# A nanobody against a charged helical face of a peptidase

The site on this target poses a mixed chemical problem. Its helices present arginines and lysines beside aspartates and glutamates, so a charge that pleases one neighbor can offend the next. Among them lies a small greasy patch of leucine, alanine and tyrosine, and a loop adds a proline and another tyrosine at the edge. A good binder has to pair charges precisely and still fill the patch.

The target is labeled a peptidase, and the sequence used may be only one of its domains. The binder is a nanobody, numbered here sequentially along the chain rather than by an antibody scheme. Every structure and every outcome below is a structure prediction model's reading of the interface, not a laboratory measurement.

Target sequence: MIASFRHKGLKKLYEQGDRSKIAADYADKIERILARLDQAADPADMDLPGYRLHGLKGDLKGFWSVTVSGNWRIIFRFDDGHADDVDLIDYH

Starting binder sequence: QVQLQESGGGLVQAGGSLRLSCAVSGIIDSIKVMYWYRQAPGKQRELVAIIDKSQNAEYADSAKGRFTISRDNTKNTVYLQMDNLKPEDTAVYYCNAARLPRPYWGQGTQVTVSS

Structure prediction before any mutation:
Amino acid sequence: MIASFRHKGLKKLYEQGDRSKIAADYADKIERILARLDQAADPADMDLPGYRLHGLKGDLKGFWSVTVSGNWRIIFRFDDGHADDVDLIDYH
Amino acid sequence: QVQLQESGGGLVQAGGSLRLSCAVSGIIDSIKVMYWYRQAPGKQRELVAIIDKSQNAEYADSAKGRFTISRDNTKNTVYLQMDNLKPEDTAVYYCNAARLPRPYWGQGTQVTVSS
Repeated sequence: MIASFRHKGLKKLYEQGDRSKIAADYADKIERILARLDQAADPADMDLPGYRLHGLKGDLKGFWSVTVSGNWRIIFRFDDGHADDVDLIDYH
Repeated sequence: QVQLQESGGGLVQAGGSLRLSCAVSGIIDSIKVMYWYRQAPGKQRELVAIIDKSQNAEYADSAKGRFTISRDNTKNTVYLQMDNLKPEDTAVYYCNAARLPRPYWGQGTQVTVSS
């Protein structure tokens, strides 16, 4: 389950179904990613075809990344069966 | 409240086909994503397929190429067409509806594939 968000737009989408802070073109994929992450027991549950799951390095060490579209990623930490600090970033 | 009821399970010979159905009832406007999961005895529940309201489908590696998820939004029903079944596909198959933040689960339908 998702315990916390860094991104307020993702939080609104997750808690209220409010897509207003999410680009319309990505909203369906973001909802699929959040729905899958909400049910994940560990990061490996996010290893679906096309998600390109991988761990991040440097300043984001400890985060996992999945692909939304193009340069856009959903990143998250995973602690004790919960996803934390879920964020939507433009990653080059 | 949302209720999910699976059907279409049963005994089938290896190489055969089954079509599972999941009927969704209740207040369904908030259902964004539908899933099929399966759980074999002594194993962890695993994802089989995902579908959203726009008919975008995603599959686990074990299902890709043999299974097809589909969704009839007018009937509020999700299907899993399973072709070329193998004994390792034997499991209880569960329908799941993602209403963020909380999912709804069906009771499961048994699929048994004999060699």

In the starting model, binder D52 and E58 in CDR2 both form salt bridges with target R32. Binder Y35 in CDR1 packs on target A35, and L100 in CDR3 sits on target Y14, L34 and A35. Framework residues Y37 and L47 reach target R36. Each mutant below is compared with the running best, which at first is this starting design.

## K53→R

K53 lies in CDR2 and makes no steady contact with the target. The mutation keeps the positive charge and changes the shape of the side chain that carries it.

With K53→R in place, the binder is predicted to bind the target about as before, and the running best stays unchanged. R53 also finds no steady partner. Elsewhere, binder K32 no longer packs on target E31. The likely reason for the flat result is that the charge is conserved at a position that does little at the interface.

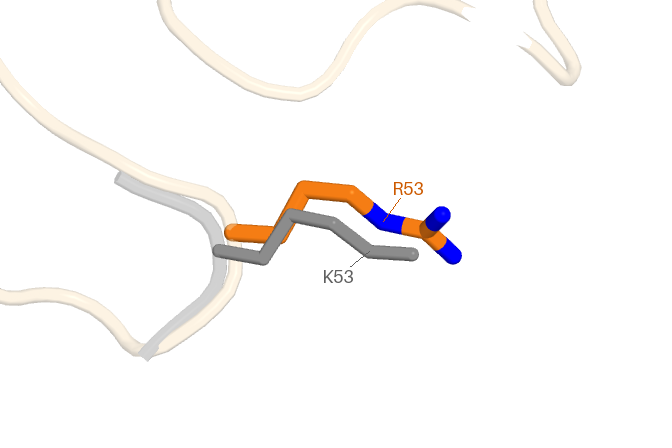
Close-up of K53→R, with the old side chain in gray, the new one in orange and the target in blue; no target residue is close enough to be drawn. In every panel, a dashed line is a polar contact in that particular model; the text goes by what most predictions agree on, which may be fewer bonds.

## D52→Q with Y59→M

Both mutations are in CDR2. D52 packs on target R32 and forms a salt bridge with it, though it also sits near the like charge of target D28. Y59 only grazes target P49.

It is D52→Q together with Y59→M that is being evaluated, and the resulting mutant is predicted to be a far looser binder of the target than the running best. Neither mutation is kept. The model does not settle on a trustworthy placement, so no new contacts can be read. Glutamine is neutral and cannot replace the salt bridge to target R32, which probably hurts, but the pair does not show how much each mutation contributes.

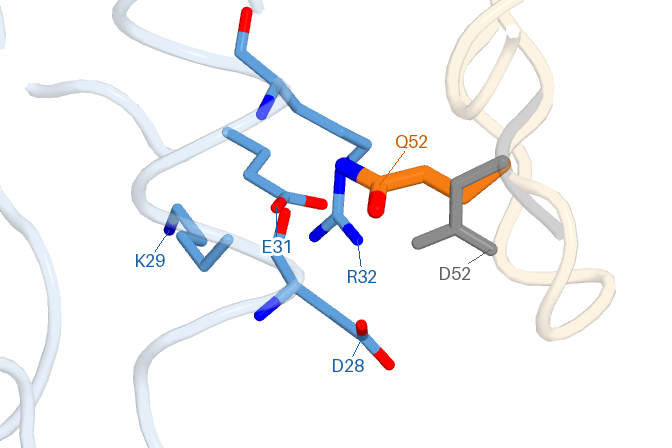
Close-up of D52→Q, laid onto the earlier design's pose, near target D28, K29, E31 and R32.

## N56→W with P101→A

N56, in CDR2, lightly touches target D28 and R32. P101, in CDR3, packs on target Y14. One mutation introduces a large aromatic ring, and the other trims a proline to a methyl group.

According to the prediction, this pair makes the binder much worse at holding the target, and the running best stands. Again the predicted pose is too uncertain to yield contacts. A bulky tryptophan beside charged residues and a smaller surface facing Y14 are both plausible causes, and this mutant cannot separate them.

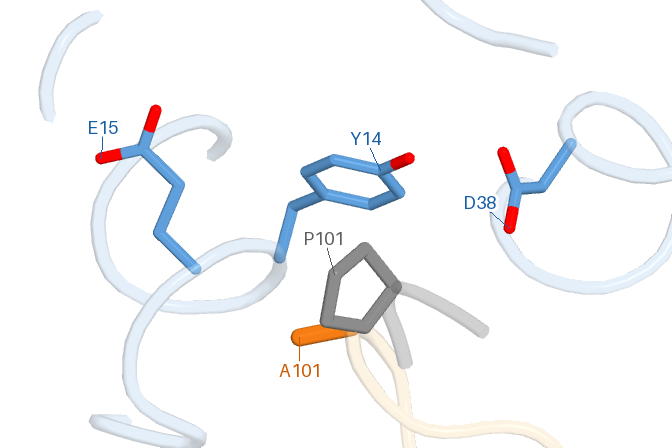
Close-up of P101→A near target Y14, E15 and D38.

## P103→S

P103 is near the end of CDR3 and packs on target Q39. Serine is smaller and polar.

With P103→S in place, the binder is predicted to bind the target more tightly, and the mutant becomes the running best. S103 is carried forward. Its contact with Q39 is now only slight, so the contacts do not explain the gain. What the result does suggest is that the proline's packing on Q39 is dispensable.

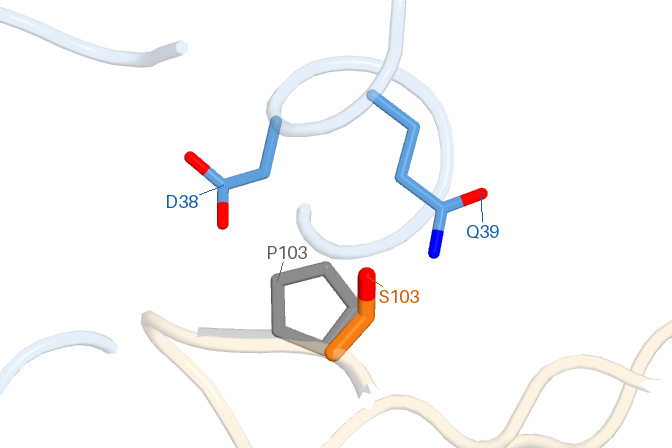
Close-up of P103→S near target D38 and Q39.

## E58→P

E58, in CDR2, has three ties to the target: a salt bridge with R32, a hydrogen bond to Y51, and packing against both. Proline has no charge and no side-chain polar group.

It is E58→P that is being evaluated, and the resulting mutant is predicted to be a looser binder of the target than the running best, so E58 stays. P58 still packs on target R32, but the salt bridge and everything involving Y51 are gone. Binder I50 picks up packing on target R32 and R36, and P101 on target E15. These new contacts do not appear to make up for losing a negative charge opposite an arginine.

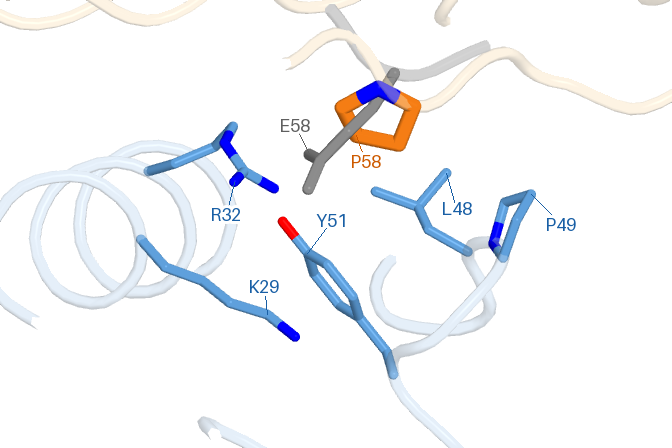
Close-up of E58→P near target K29, R32, L48, P49 and Y51.

## L100→Y

L100 is the greasy center of CDR3, packing on target Y14, L34 and A35. Tyrosine brings a larger, aromatic side chain with a polar hydroxyl.

According to the prediction, L100→Y makes the binder much worse at holding the target, and L100 is retained. Y100 keeps Y14 and gains a hydrogen bond to the backbone of target E31, but loses its packing on L34 and A35. Nearby, binder Y35 lets go of target Q39 and P101 lets go of target Y14, while I50 gains packing on target R36. The likely reason is that one polar contact is poor payment for lost nonpolar packing.

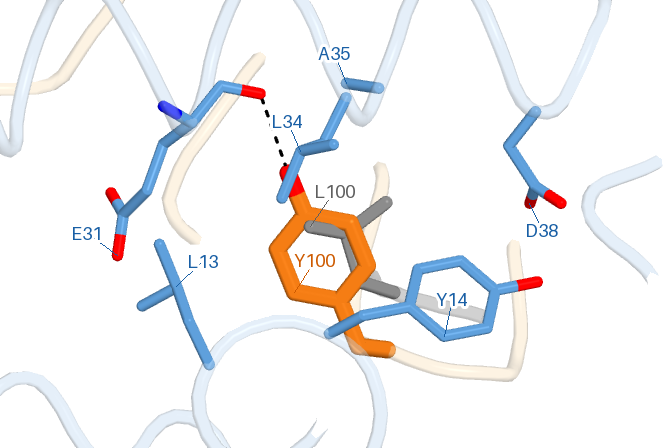
Close-up of L100→Y near target L13, Y14, E31, L34, A35 and D38.

## K32→R with L100→M

K32, in CDR1, packs on target E31. L100 covers target Y14, L34 and A35. The first mutation keeps a positive charge, and the second swaps one nonpolar side chain for another that is longer and unbranched.

With K32→R and L100→M in place, the binder is predicted to bind the target more tightly, and both mutations are carried forward. R32 now forms a salt bridge with target E31, packs on E31 and Y14, and hydrogen-bonds to the backbone of L13 and Y14. M100 keeps all of the leucine's contacts and adds E31. Two older contacts disappear: binder V33 on target R32, and the Y35 hydrogen bond to the backbone of target R36. Opposite charges at E31 and preserved nonpolar packing both fit the gain, but the two mutations arrive together and share the credit.

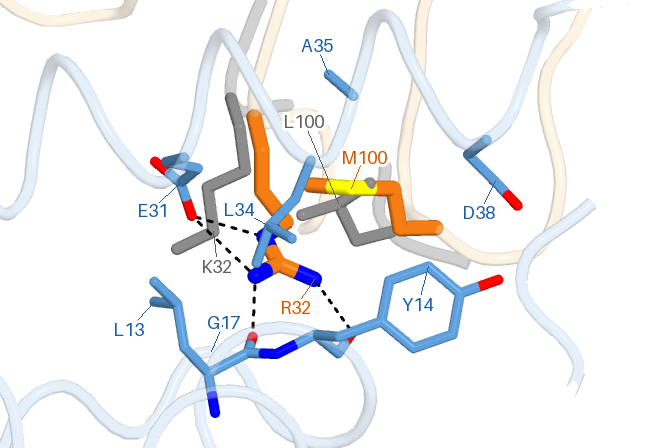
Close-up of K32→R and L100→M near target L13, Y14, G17, E31, L34, A35 and D38.

## N56→D

In the running best, N56 hydrogen-bonds to target D28. Aspartate is nearly the same size but carries a negative charge.

It is N56→D that is being evaluated, and the resulting mutant is predicted to be a looser binder of the target than the running best. N56 stays. D56 does gain a salt bridge with target R32, but it also sits close to the like charge of D28, and binder R32 newly packs on target G17. Repulsion from D28, where there had been a hydrogen bond, probably outweighs the new salt bridge.

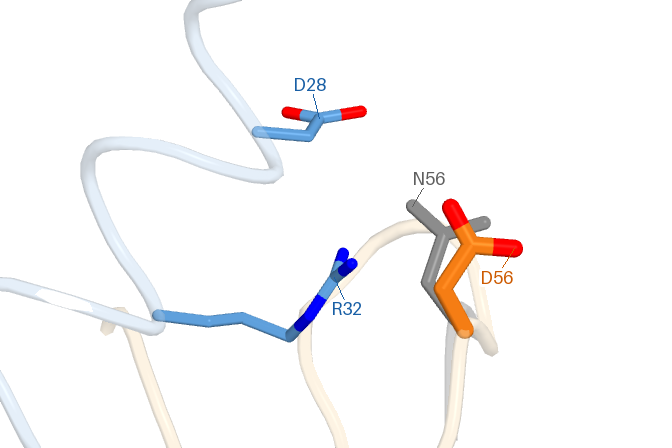
Close-up of N56→D near target D28 and R32.

## I28→T with M100→F

I28, at the start of CDR1, has no steady target contact. M100 packs on target Y14, E31, L34 and A35.

According to the prediction, the pair makes the binder much worse at holding the target, and neither mutation is kept. T28 still touches nothing steadily, and F100 packs on the same four residues as the methionine. The visible change is at binder R32, which loses its hydrogen bonds to the backbone of L13 and Y14 and ends up near the like charge of target R19. Binder V33 gains packing on target E31. A rigid ring may fit less easily than a flexible methionine, but the contacts do not account for so large a drop, and the two mutations are not separated.

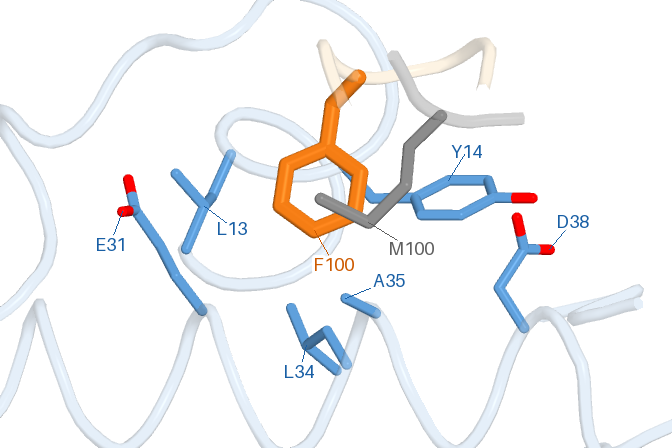
Close-up of M100→F near target L13, Y14, E31, L34, A35 and D38.

## K53→R with M100→F

Here the phenylalanine is paired with a different partner. K53 makes no steady contact, and M100 covers the same four target residues as before.

With K53→R and M100→F in place, the binder is predicted to bind the target less tightly, and the running best holds. R53 remains idle, while F100 packs on Y14, E31 and A35 but not L34. Since K53→R alone is close to neutral in the starting design, the phenylalanine is the likelier culprit, though this pair does not prove it.

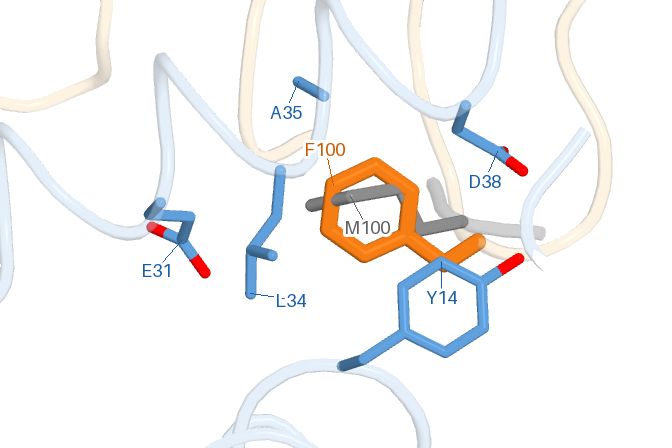
Close-up of M100→F, made alongside K53→R, near target Y14, E31, L34, A35 and D38.

## P101→H

P101 packs on target Y14 from CDR3. Histidine is aromatic, polar and able to hydrogen-bond.

It is P101→H that is being evaluated, and the resulting mutant is predicted to be a far looser binder of the target than the running best. P101 stays. Yet H101 is busy: it packs on target M1, I2 and Y14, its side chain hydrogen-bonds to Y14 and D38, and its backbone also bonds to D38. Meanwhile binder R32 loses its hydrogen bonds to the backbone of L13 and Y14 and nears target R19, and M100 trades E31 for E15. The new contacts may come at the expense of their neighbors; counting them alone would mislead.

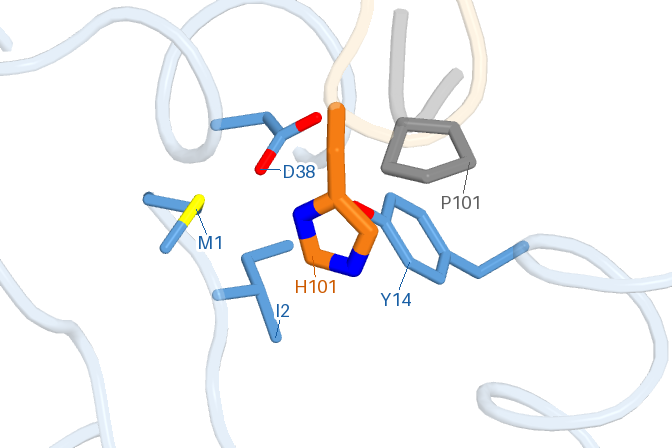
Close-up of P101→H near target M1, I2, Y14 and D38.

## Y35→N with D52→E

Y35, in CDR1, packs on target A35 and Q39 and hydrogen-bonds to the backbone of A35. D52 holds its salt bridge with target R32. Asparagine removes the ring; glutamate keeps the charge on a longer side chain.

According to the prediction, this pair makes the binder much worse at holding the target, and both original residues remain. No reliable pose emerges, so the new contacts are unknown. Losing an aromatic ring over A35 is a likely cost, but the longer acid could also contribute.

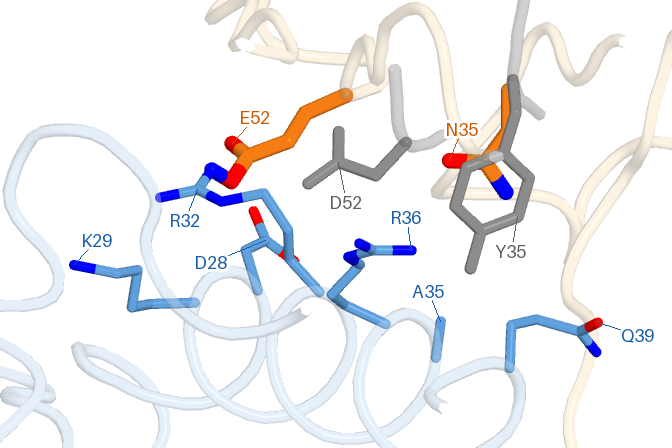
Close-up of Y35→N and D52→E near target D28, K29, R32, A35, R36 and Q39.

## Y35→F

The same tyrosine is changed again, this time alone. Phenylalanine keeps the ring and drops the hydroxyl, and with it the hydrogen bond to the backbone of target A35.

With Y35→F in place, the binder is predicted to bind the target more tightly, and F35 joins the running best. It packs on target A35, R36 and Q39. Binder V33 gains E31 and I50 gains target R32, while M100 loses E31. Binder R32 gives up its backbone hydrogen bonds to L13 and Y14 and sits near R19. The likely reason is that a fully nonpolar ring suits this packing position better than one with a polar group to satisfy.

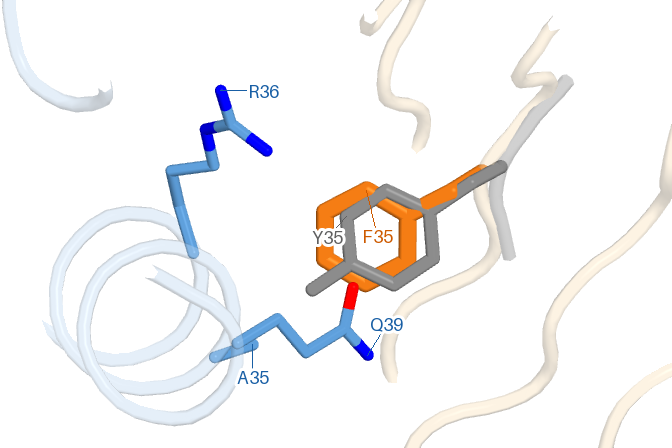
Close-up of Y35→F near target A35, R36 and Q39.

## R32→K with D52→T

Binder R32 packs on target R19 and E31 and forms a salt bridge with E31, despite the like charge of R19. D52 forms its salt bridge with target R32. Lysine keeps the positive charge; threonine loses the negative one.

It is R32→K together with D52→T that is being evaluated, and the resulting mutant is predicted to be a far looser binder of the target than the running best. Neither mutation is kept. K32 only packs on E31, and T52 hydrogen-bonds to D28 and packs on D28 and target R32. Both salt bridges are gone, which is a reasonable explanation, though the share of each is unknown.

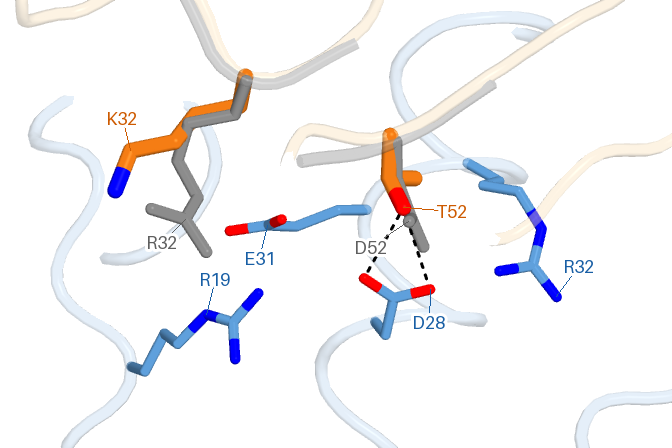
Close-up of R32→K and D52→T near target R19, D28, E31 and R32.

## N56→G

In the current running best, N56 only brushes target D28 and R32. Glycine removes the side chain altogether.

According to the prediction, N56→G makes the binder no better or worse at holding the target, and N56 is left in place. G56 lightly touches target R32. Binder R32 regains its hydrogen bonds to the backbone of L13 and Y14, packs on Y14 and moves away from R19. The asparagine probably contributes little here, since so little contact is lost with it.

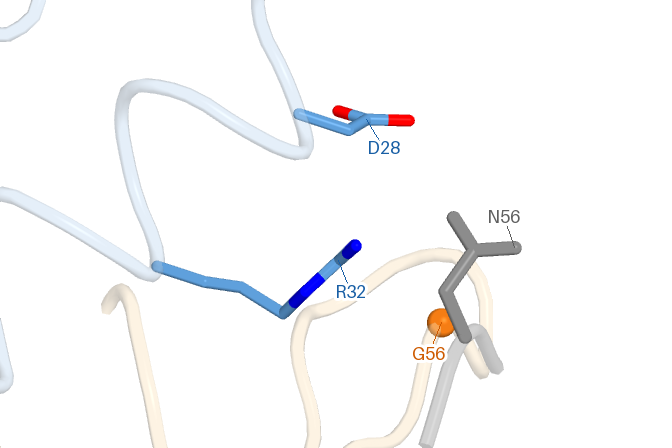
Close-up of N56→G near target D28 and R32.

## Y59→F

Y59, in CDR2, grazes target P49. The mutation removes only its hydroxyl.

With Y59→F in place, the binder is predicted to bind the target about as before, and Y59 is retained. F59 skims L48 as well as P49. The hydroxyl makes no target contact in the running best, so its loss likely matters little.

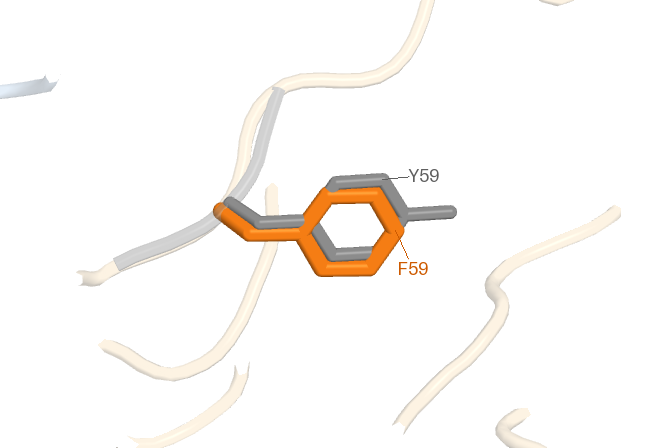
Close-up of Y59→F, where no target residue is close enough to be drawn.

## F35→W

F35 packs on target A35, R36 and Q39. Tryptophan is also aromatic but larger.

It is F35→W that is being evaluated, and the resulting mutant is predicted to be a looser binder of the target than the running best. F35 stays. W35 keeps A35 and Q39 but loses R36. Binder R32 regains its backbone hydrogen bonds to L13 and Y14, and M100 regains E31, yet neither rescues the mutant. The extra bulk is probably more than this spot accommodates.

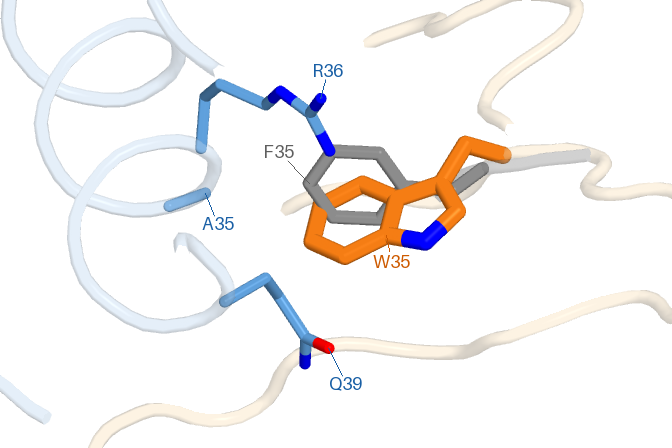
Close-up of F35→W near target A35, R36 and Q39.

## The final design

The overall best is the running best after Y35→F. It carries K32→R, Y35→F, L100→M and P103→S, and is predicted to bind far better than the starting design, with a confidently modeled interface.

Final binder sequence: QVQLQESGGGLVQAGGSLRLSCAVSGIIDSIRVMFWYRQAPGKQRELVAIIDKSQNAEYADSAKGRFTISRDNTKNTVYLQMDNLKPEDTAVYYCNAARMPRSYWGQGTQVTVSS

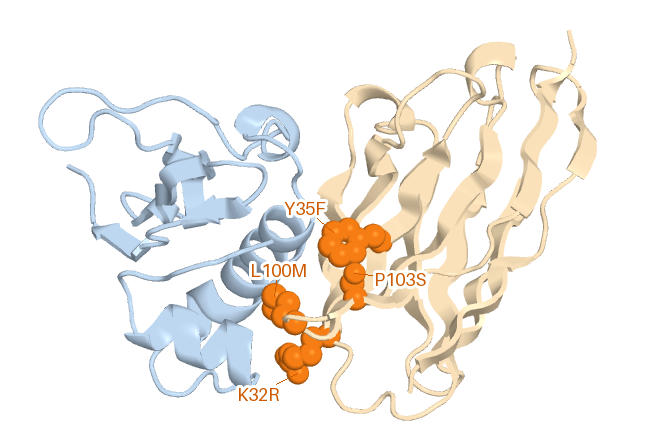
The whole final complex, with the target in pale blue, the binder in pale orange and the side chains that differ from the start as orange spheres.

## What this target wants from a binder

The predictions favor negative charge opposite target R32. Keep E58, whose replacement by proline weakens the binder on its own. Keep D52 too: glutamine, glutamate and threonine all appear in much weaker mutants, though always with a second mutation. Acid is not welcome everywhere nearby, because N56→D falls short beside target D28, while glycine there is tolerated.

At position 35, they favor an aromatic, nonpolar side chain of moderate size. Phenylalanine beats tyrosine, and tryptophan does worse than phenylalanine. Asparagine fails only in a pair, so its own cost is uncertain.

At position 100, they favor a flexible nonpolar side chain over target Y14, L34 and A35. Methionine arrives with K32→R, so its own benefit is unproven; tyrosine is clearly poor, and phenylalanine is suspect in two pairs. Keep proline at 101, where histidine does much worse despite its many contacts. Serine is preferred to proline at 103, for reasons the contacts leave open.

At position 32, arginine is a sensible choice for its salt bridge with target E31, but it has only been tested alongside other mutations. Positions 53 and 59 tolerate conservative changes and offer little leverage. Y37, L47, S54 and N96 also touch the target but remain untested, so the cautious course is to leave them alone. Above all, avoid trading a well-placed charge or nonpolar contact for a longer list of new ones.